# Designing a helical binder for Csm2

A phenylalanine lies at the heart of the site on Csm2, with leucines and tyrosines around it and polar side chains toward the rim. The target is this type III-A CRISPR-associated protein from TACK group archaea, possibly a single domain of it.

Target sequence: MKSRGSDGITLDSIIKALNDMGLDAHTKVSSLGSIIKIEIKFDPLERERRALNAYKASLRSSNQNRDISGQLIQQIDHFLKRVESTRMEKVLVAAPSQEGLRLLLDQVMRIGKEMIDKRREADELRKLIRLFLSYVREYARASDND

Starting design, an 82-residue minibinder: MSEEEEEEREEIRKERKKLFKEVIEFFKNNDKESAEKYVEESKNSKDLKDDMMALIIAFILHKFKSDGDIKAFLKRLEKDLE

Predicted structure:
């Protein structure tokens, strides 16, 4: 038994795919007239980015030894590049036809696979950045004693 | 605090200790100038561990002006890690 509606891709099935991949918290789905729009915003290291930028700013406010702090700032910037590579921001649009929904589903599945890798990298980076910042806090006290 | 959060904190402490032991060993074999060269050359590495080593080393080079100051700090840190 075949029916075009029962064999077809629905927006609900795309939303289910998003939920199954854990993208629902990062996704806004909207429909306006003849256009379906899916907005995905994944920024797993936002807190860590802000902390590194705050530390970098504190280094720049110290004007005495720019050459020495320059290497440290370069290494922080290197880590910020890695943090940025874990971000993902996508906007997908399609007509509500079966062809449009198929394209949308294909893109959602591809983005889900990409996000798995980004989550893994973000988890590792989070650990390392937190380790560094905890050391910075402890190290500041030690230098005061000397 | 949950049991899972305590295990995560303990794992972070172990990784911190391991990383700092590697930094201490690095400075046993490298003076300040060699350490600066290492940090510069690490820009070409894609290994995340190398990046983390370079970041910690750059931080130490920022805080201390001389090999003597670096070695004094690291000796104190080594004792704390026992």

All structures and effects on binding here are computed predictions, and none has been measured.

Binder helix 3 initially lies across the site, with M52, L55, I56 and F59 against that phenylalanine, target F132. Helices 1, 2 and 4 add flanking contacts. Each round makes several replacements in the binder and is compared with the baseline, the best design up to that point.

## Round 1

As a result of F59Y+H62F, predicted affinity decreases. In helix 3, the new tyrosine keeps target L72, F132, Y135 and V136 but loses Y55, while F62 touches the same residues as the histidine did. Binder K63 loses its hydrogen bond to target S143. An added hydroxyl may suit this nonpolar patch poorly, though the two replacements cannot be separated. The starting design remains the baseline.

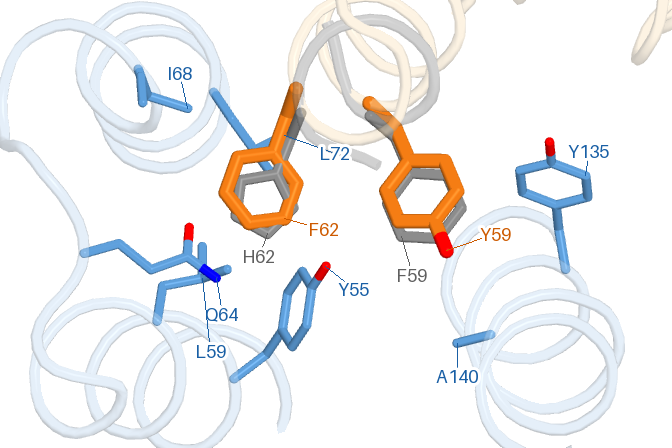
F59Y+H62F near target Y55, L59, L72 and Y135, with old side chains gray, new ones orange and target residues blue. The close-ups each come from a single predicted structure, whose polar contacts are dashed; the text follows the consensus of the predictions, so the two can differ.

## Round 2

L61K+L77Y is flagged for a large drop in predicted affinity, with no reliable pose. The leucines, in helices 3 and 4, only graze the target, L61 at I68 and Q71, and L77 at Y135. Such light contacts do not explain the loss, so the leucines may instead support the binder's fold. Neither replacement is kept.

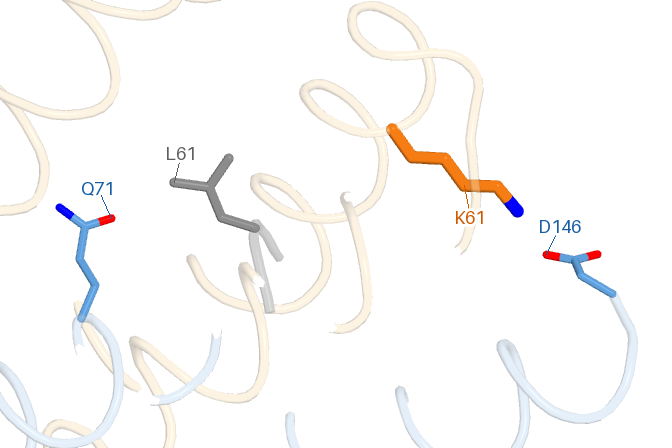
L61K overlaid on the baseline pose, near target Q71 and D146.

## Round 3

In the L48A+K63E variant, the modelled interaction is strengthened. Binder L48 rests against target F79, R82, E124, L125 and L128, whereas alanine reaches only R82. At the other end of helix 3, E63 trades the lysine's hydrogen bond to target S143 for contact with A140. The contacts offer no clear reason for the gain. This becomes the baseline.

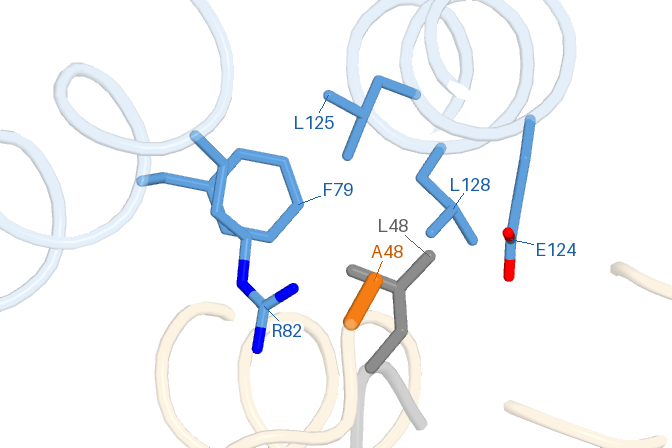
L48A with target F79, R82, E124, L125 and L128.

## Round 4

Predicted binding under L19K+M52I+L55D+F59Y is severely impaired, and no dependable pose emerges. Binder L19 only brushes target L131, but M52, L55 and F59 form the nonpolar core around target F132. L55D is a likely culprit, since a carboxylate beside target I76 and F132 would lose water without gaining a countercharge. The baseline stands.

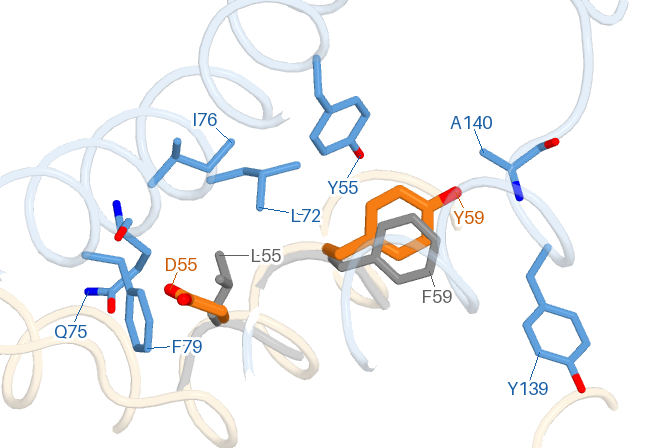
F59Y and L55D overlaid on the baseline pose, among target Y55, L72, I76, F79 and Y139.

## Round 5

With L19N+K43E+A48I+F73Y, predicted affinity falls sharply and the pose is uncertain. In the baseline, binder K43 hydrogen-bonds to target Q74, A48 meets R82 and F73 lies against Y139. Reversing the charge at 43 or making 19 polar could each be costly, but neither is isolated. The variant is dropped.

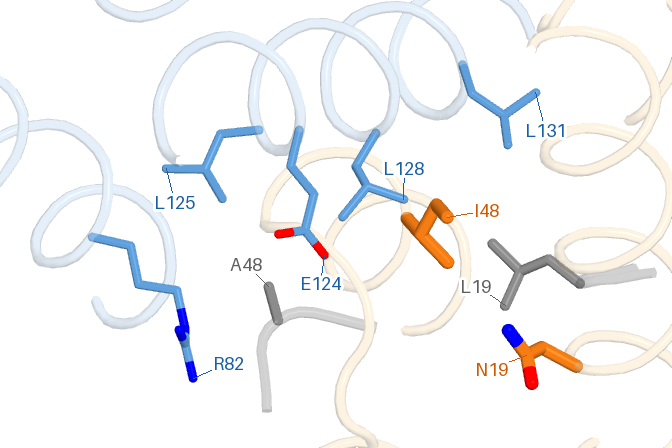
A48I and L19N overlaid on the baseline pose, near target R82, L128 and L131.

## Round 6

E15Q+F20L+H62D+R76V registers a steep fall in predicted affinity, without a trustworthy pose. Binder E15 and R76 make only marginal contact, but F20 leans on target Y135, and H62 sits among target L59, I68 and L72 while hydrogen-bonding to S69. Removing both rings and putting a charge beside those nonpolar residues plausibly hurts. Nothing carries forward.

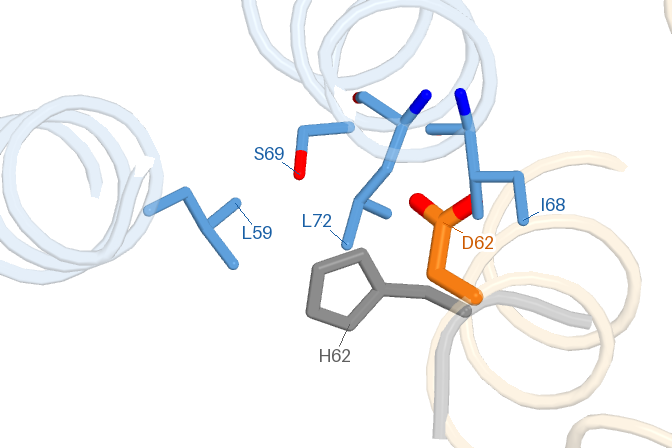
H62D overlaid on the baseline pose, with target L59, I68, S69 and L72.

## Round 7

In the F20Y+K43R+A54G+I56F variant, the predicted interaction is stronger. Binder I56 only skims target F132, whereas F56 covers L131, F132 and Y135 and gains a hydrogen bond to Y135 involving the backbone. Y20 adds target Y139 to its contact with Y135. R43 leaves the lysine's partner, target Q74, to bond with Q75 and H78, while position 54 stays at the fringe of Q75.

Fuller aromatic packing and arginine's extra hydrogen-bond donors could both contribute. All four replacements enter the baseline.

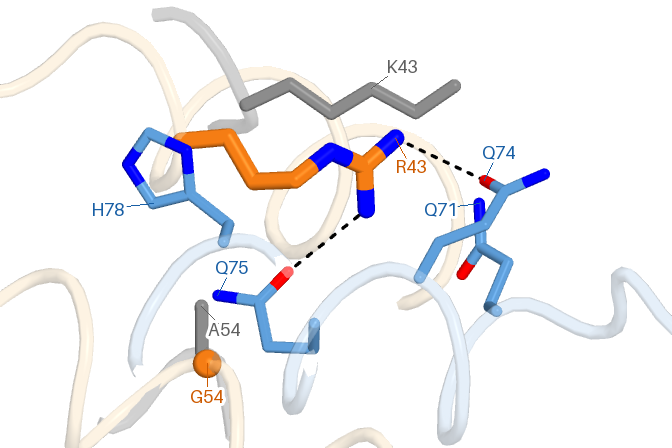
K43R and A54G beside target Q71, Q74, Q75 and H78.

## Round 8

Binding under A48Y+F59L is predicted to be greatly impaired, with no well-defined pose. Binder F59 now lies against target Y135, V136, Y139 and A140, a surface leucine may underfill. Tyrosine at 48 could also crowd target R82. The baseline is unchanged.

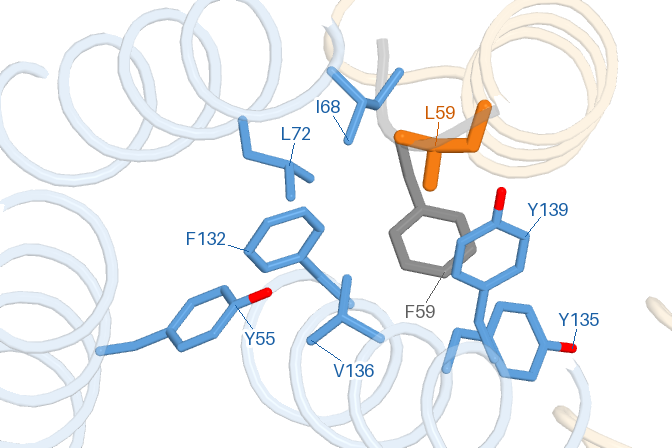
F59L among target L72, F132, Y135, V136 and Y139.

## Round 9

As a result of R16T+L19I+R43Y+I60V, predicted affinity decreases greatly and the pose moves. Binder Y43 still touches target H78 but loses the arginine's hydrogen bonds to Q75 and H78. The shorter T16 and V60 let go of target L131 and Y135 respectively, and I19 only grazes L128. Lost bonds and reach probably add up, and the variant is set aside.

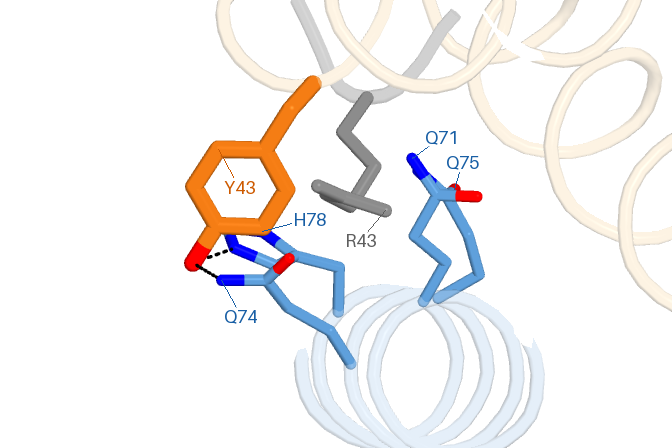
R43Y beside target Q71, Q74, Q75 and H78.

## Round 10

R16H+S42A is flagged as far weaker in predicted affinity. In helix 1, H16 keeps the arginine's contact with target L131. In helix 2, alanine lacks the hydroxyl that bonds serine to target Q75, and binder F56 also loses its bond to Y135. These losses may contribute, though they seem modest for so large a drop. The baseline stays.

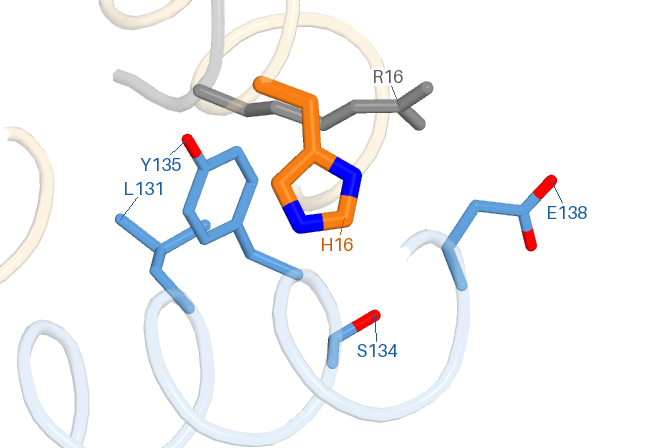
R16H near target L131, S134, Y135 and E138.

## Round 11

In the K49F+F59Y+L77I+D80L variant, the computed interaction is much weakened. Binder Y59 moves from target Y139 and A140 toward L72 and F132, while F49, I77 and L80 make no lasting contact. Helix 4 thereby loses L77's packing against target Y135 and Y139 and D80's hydrogen bond to Y139, suggesting that this flank matters. None is retained.

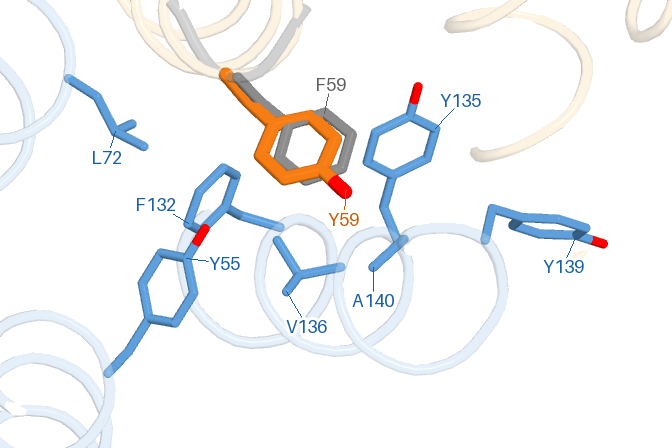
F59Y among target L72, F132, Y135, Y139 and A140.

## Round 12

Modelled binding under Y38F+R43M+D51E+H62E is badly impaired. Binder position 38 stays off the target, and M43 touches Q75 and H78 without the arginine's hydrogen bonds. E51 keeps its links to target H78 and R82 but not Q75. E62 gains bonds to target N63 and S69, yet puts a charge beside I68 and L72. Binder S45 and K46 lose their backbone bonds to target R82, so a loosened polar rim may be responsible. The baseline holds.

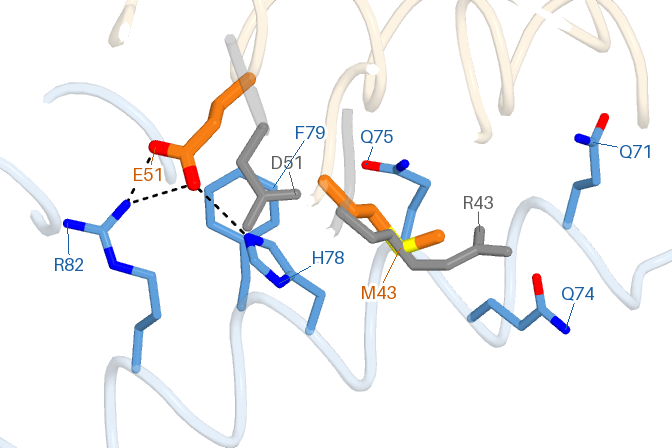
D51E and R43M with target Q75, H78, F79 and R82.

## Round 13

With R16H+Y20I+D51Q+D80Y, predicted affinity drops steeply. Neutral Q51 gives up the salt bridge to target R82 and the hydrogen bond to H78. Binder H16 still meets target L131, but I20 and Y80 both lose Y139, and I20 also loses Y135. Both flanks appear to suffer, and the variant is discarded.

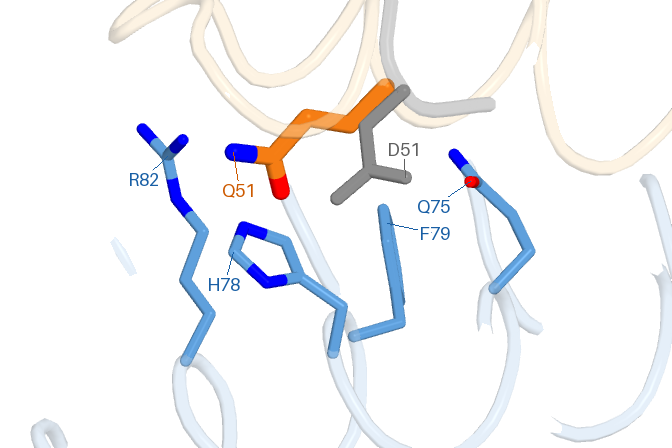
D51Q with target Q75, H78, F79 and R82.

## Round 14

R43Y+H62M registers a large loss of predicted affinity and gives no reliable pose. Tyrosine may be unable to reproduce binder R43's bonds to target Q75 and H78. Methionine is nonpolar, but may fit target L59 and L72 less well than the histidine ring does. Neither is adopted.

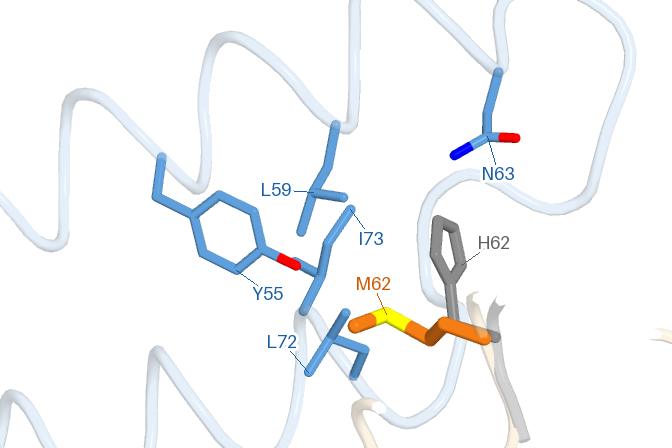
H62M overlaid on the baseline pose, near target Y55, L59, N63 and L72.

## Round 15

In the R43S+F59H variant, the predicted interaction is far weaker. Binder S43 touches target H78 but forms neither of the arginine's bonds. H59 hydrogen-bonds to target Y135 while losing V136 and A140, so a polar ring seems a poor trade for nonpolar coverage. The baseline is retained.

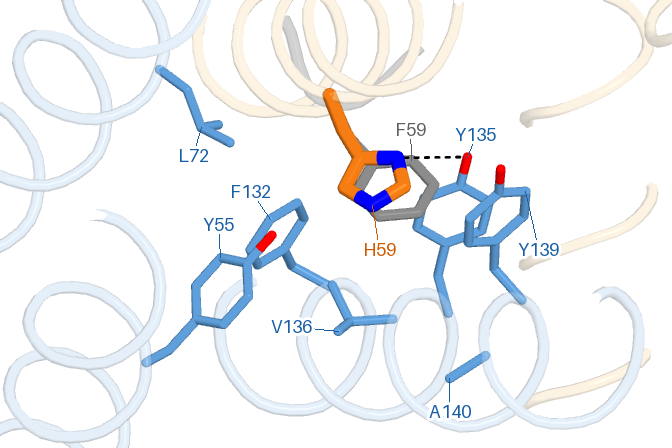
F59H among target F132, Y135, V136, Y139 and A140.

## Round 16

Predicted binding under E15L+D51E is improved. In helix 1, L15 extends the glutamate's contact with target L131 to K127 and L128, plausibly a better match for these leucines. The longer E51 keeps the salt bridge to target R82 and the bond to H78, and adds a bond to the F79 backbone. Binder K49 also gains a salt bridge to target E124.

D51E also appears in round 12, so its own contribution is uncertain. Both replacements join the baseline.

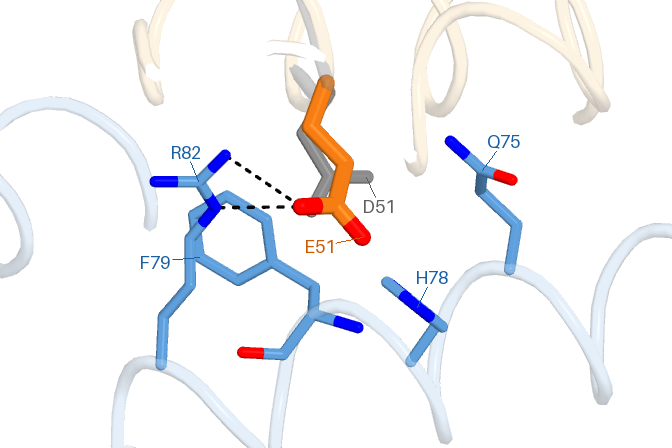
D51E with target Q75, H78, F79 and R82.

## Round 17

As a result of E36R+R43E+K46I+L77D, predicted affinity plunges and no dependable pose remains. Binder E36 only skims target Q71, and K46 binds R82 through its backbone. Likelier causes are the charge reversal at R43, which bonds to target Q75, and a carboxylate where L77 meets target Y135 and Y139. The variant is dropped.

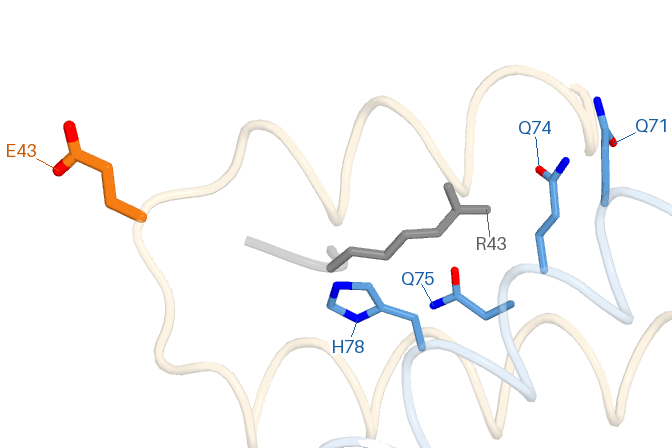
R43E overlaid on the baseline pose, beside target Q71, Q74, Q75 and H78.

## Round 18

E36N+L77K is flagged as lower in predicted affinity. Binder N36 turns a glancing contact with target Q71 into hydrogen bonds, and K77 forms a salt bridge with target E138. However, the leucine's packing against target Y135 and Y139 disappears, which the exposed polar contacts may not repay. The baseline stays.

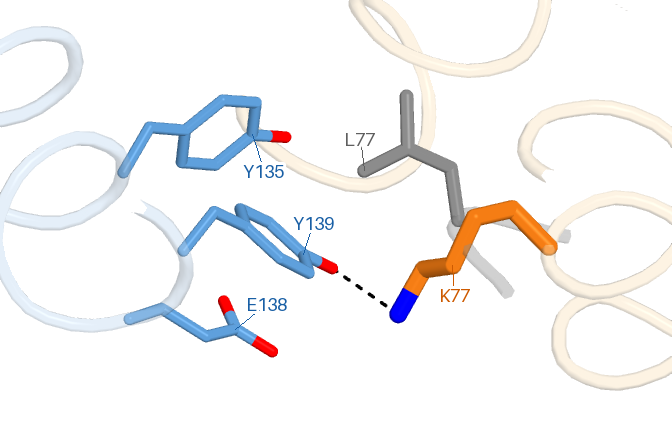
L77K near target Y135, E138 and Y139.

## Round 19

In the A48P+E63R variant, the predicted interaction is roughly preserved. Proline, often tolerated at the start of a helix, adds target E124, L125 and L128 to the alanine's contact with R82. Binder R63 loses the glutamate's bond to the target R141 backbone and only brushes nearby residues. The effects may cancel or both be small, and neither replacement is kept.

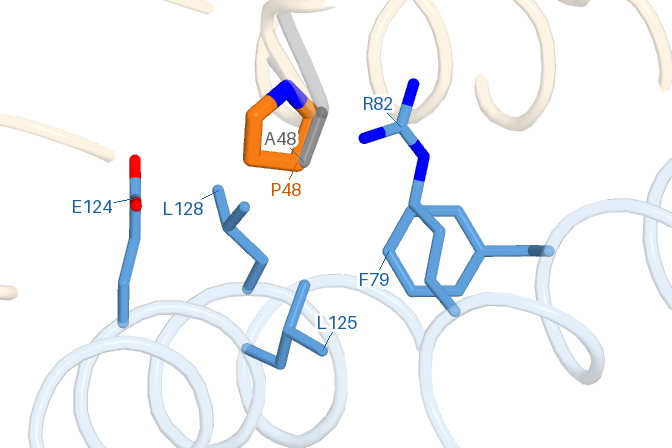
A48P with target F79, R82, E124, L125 and L128.

## What this target wants

The best design comes from round 16 and carries E15L+F20Y+K43R+L48A+D51E+A54G+I56F+K63E. Its predicted binding is far better than the starting design's, and its interface is modelled with confidence.

Final sequence: MSEEEEEEREEIRKLRKKLYKEVIEFFKNNDKESAEKYVEESRNSKDAKDEMMGLFIAFILHEFKSDGDIKAFLKRLEKDLE

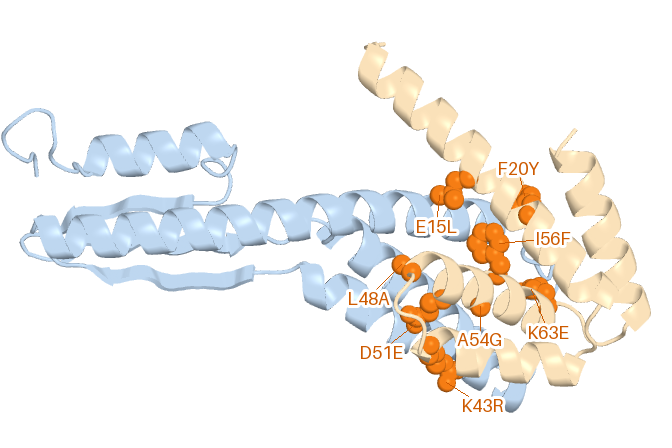
The final complex, with the target pale blue, the binder pale orange and side chains that differ from the start as orange spheres.

The predictions favor a nonpolar face on binder helix 3, with M52, L55 and F56 around target F132, and F59 against target Y135, V136 and Y139. On the flanks, they favor leucines at binder 15 and 19 by target L131, and Y20, F73 and L77 against the two target tyrosines.

At the polar rim, they favor hydrogen-bonding S42 and R43 facing target Q75, and an acid at binder 51 for target H78 and R82. Histidine suits binder 62, where it can both pack and bond to target S69. A compact alanine or proline is accommodated at 48.

The predictions argue against charges in the nonpolar core, tyrosine at 48, and replacing binder R16, L19, R43, F59, H62 or L77. Every replacement is tested in combination, so these preferences remain inferences about individual positions.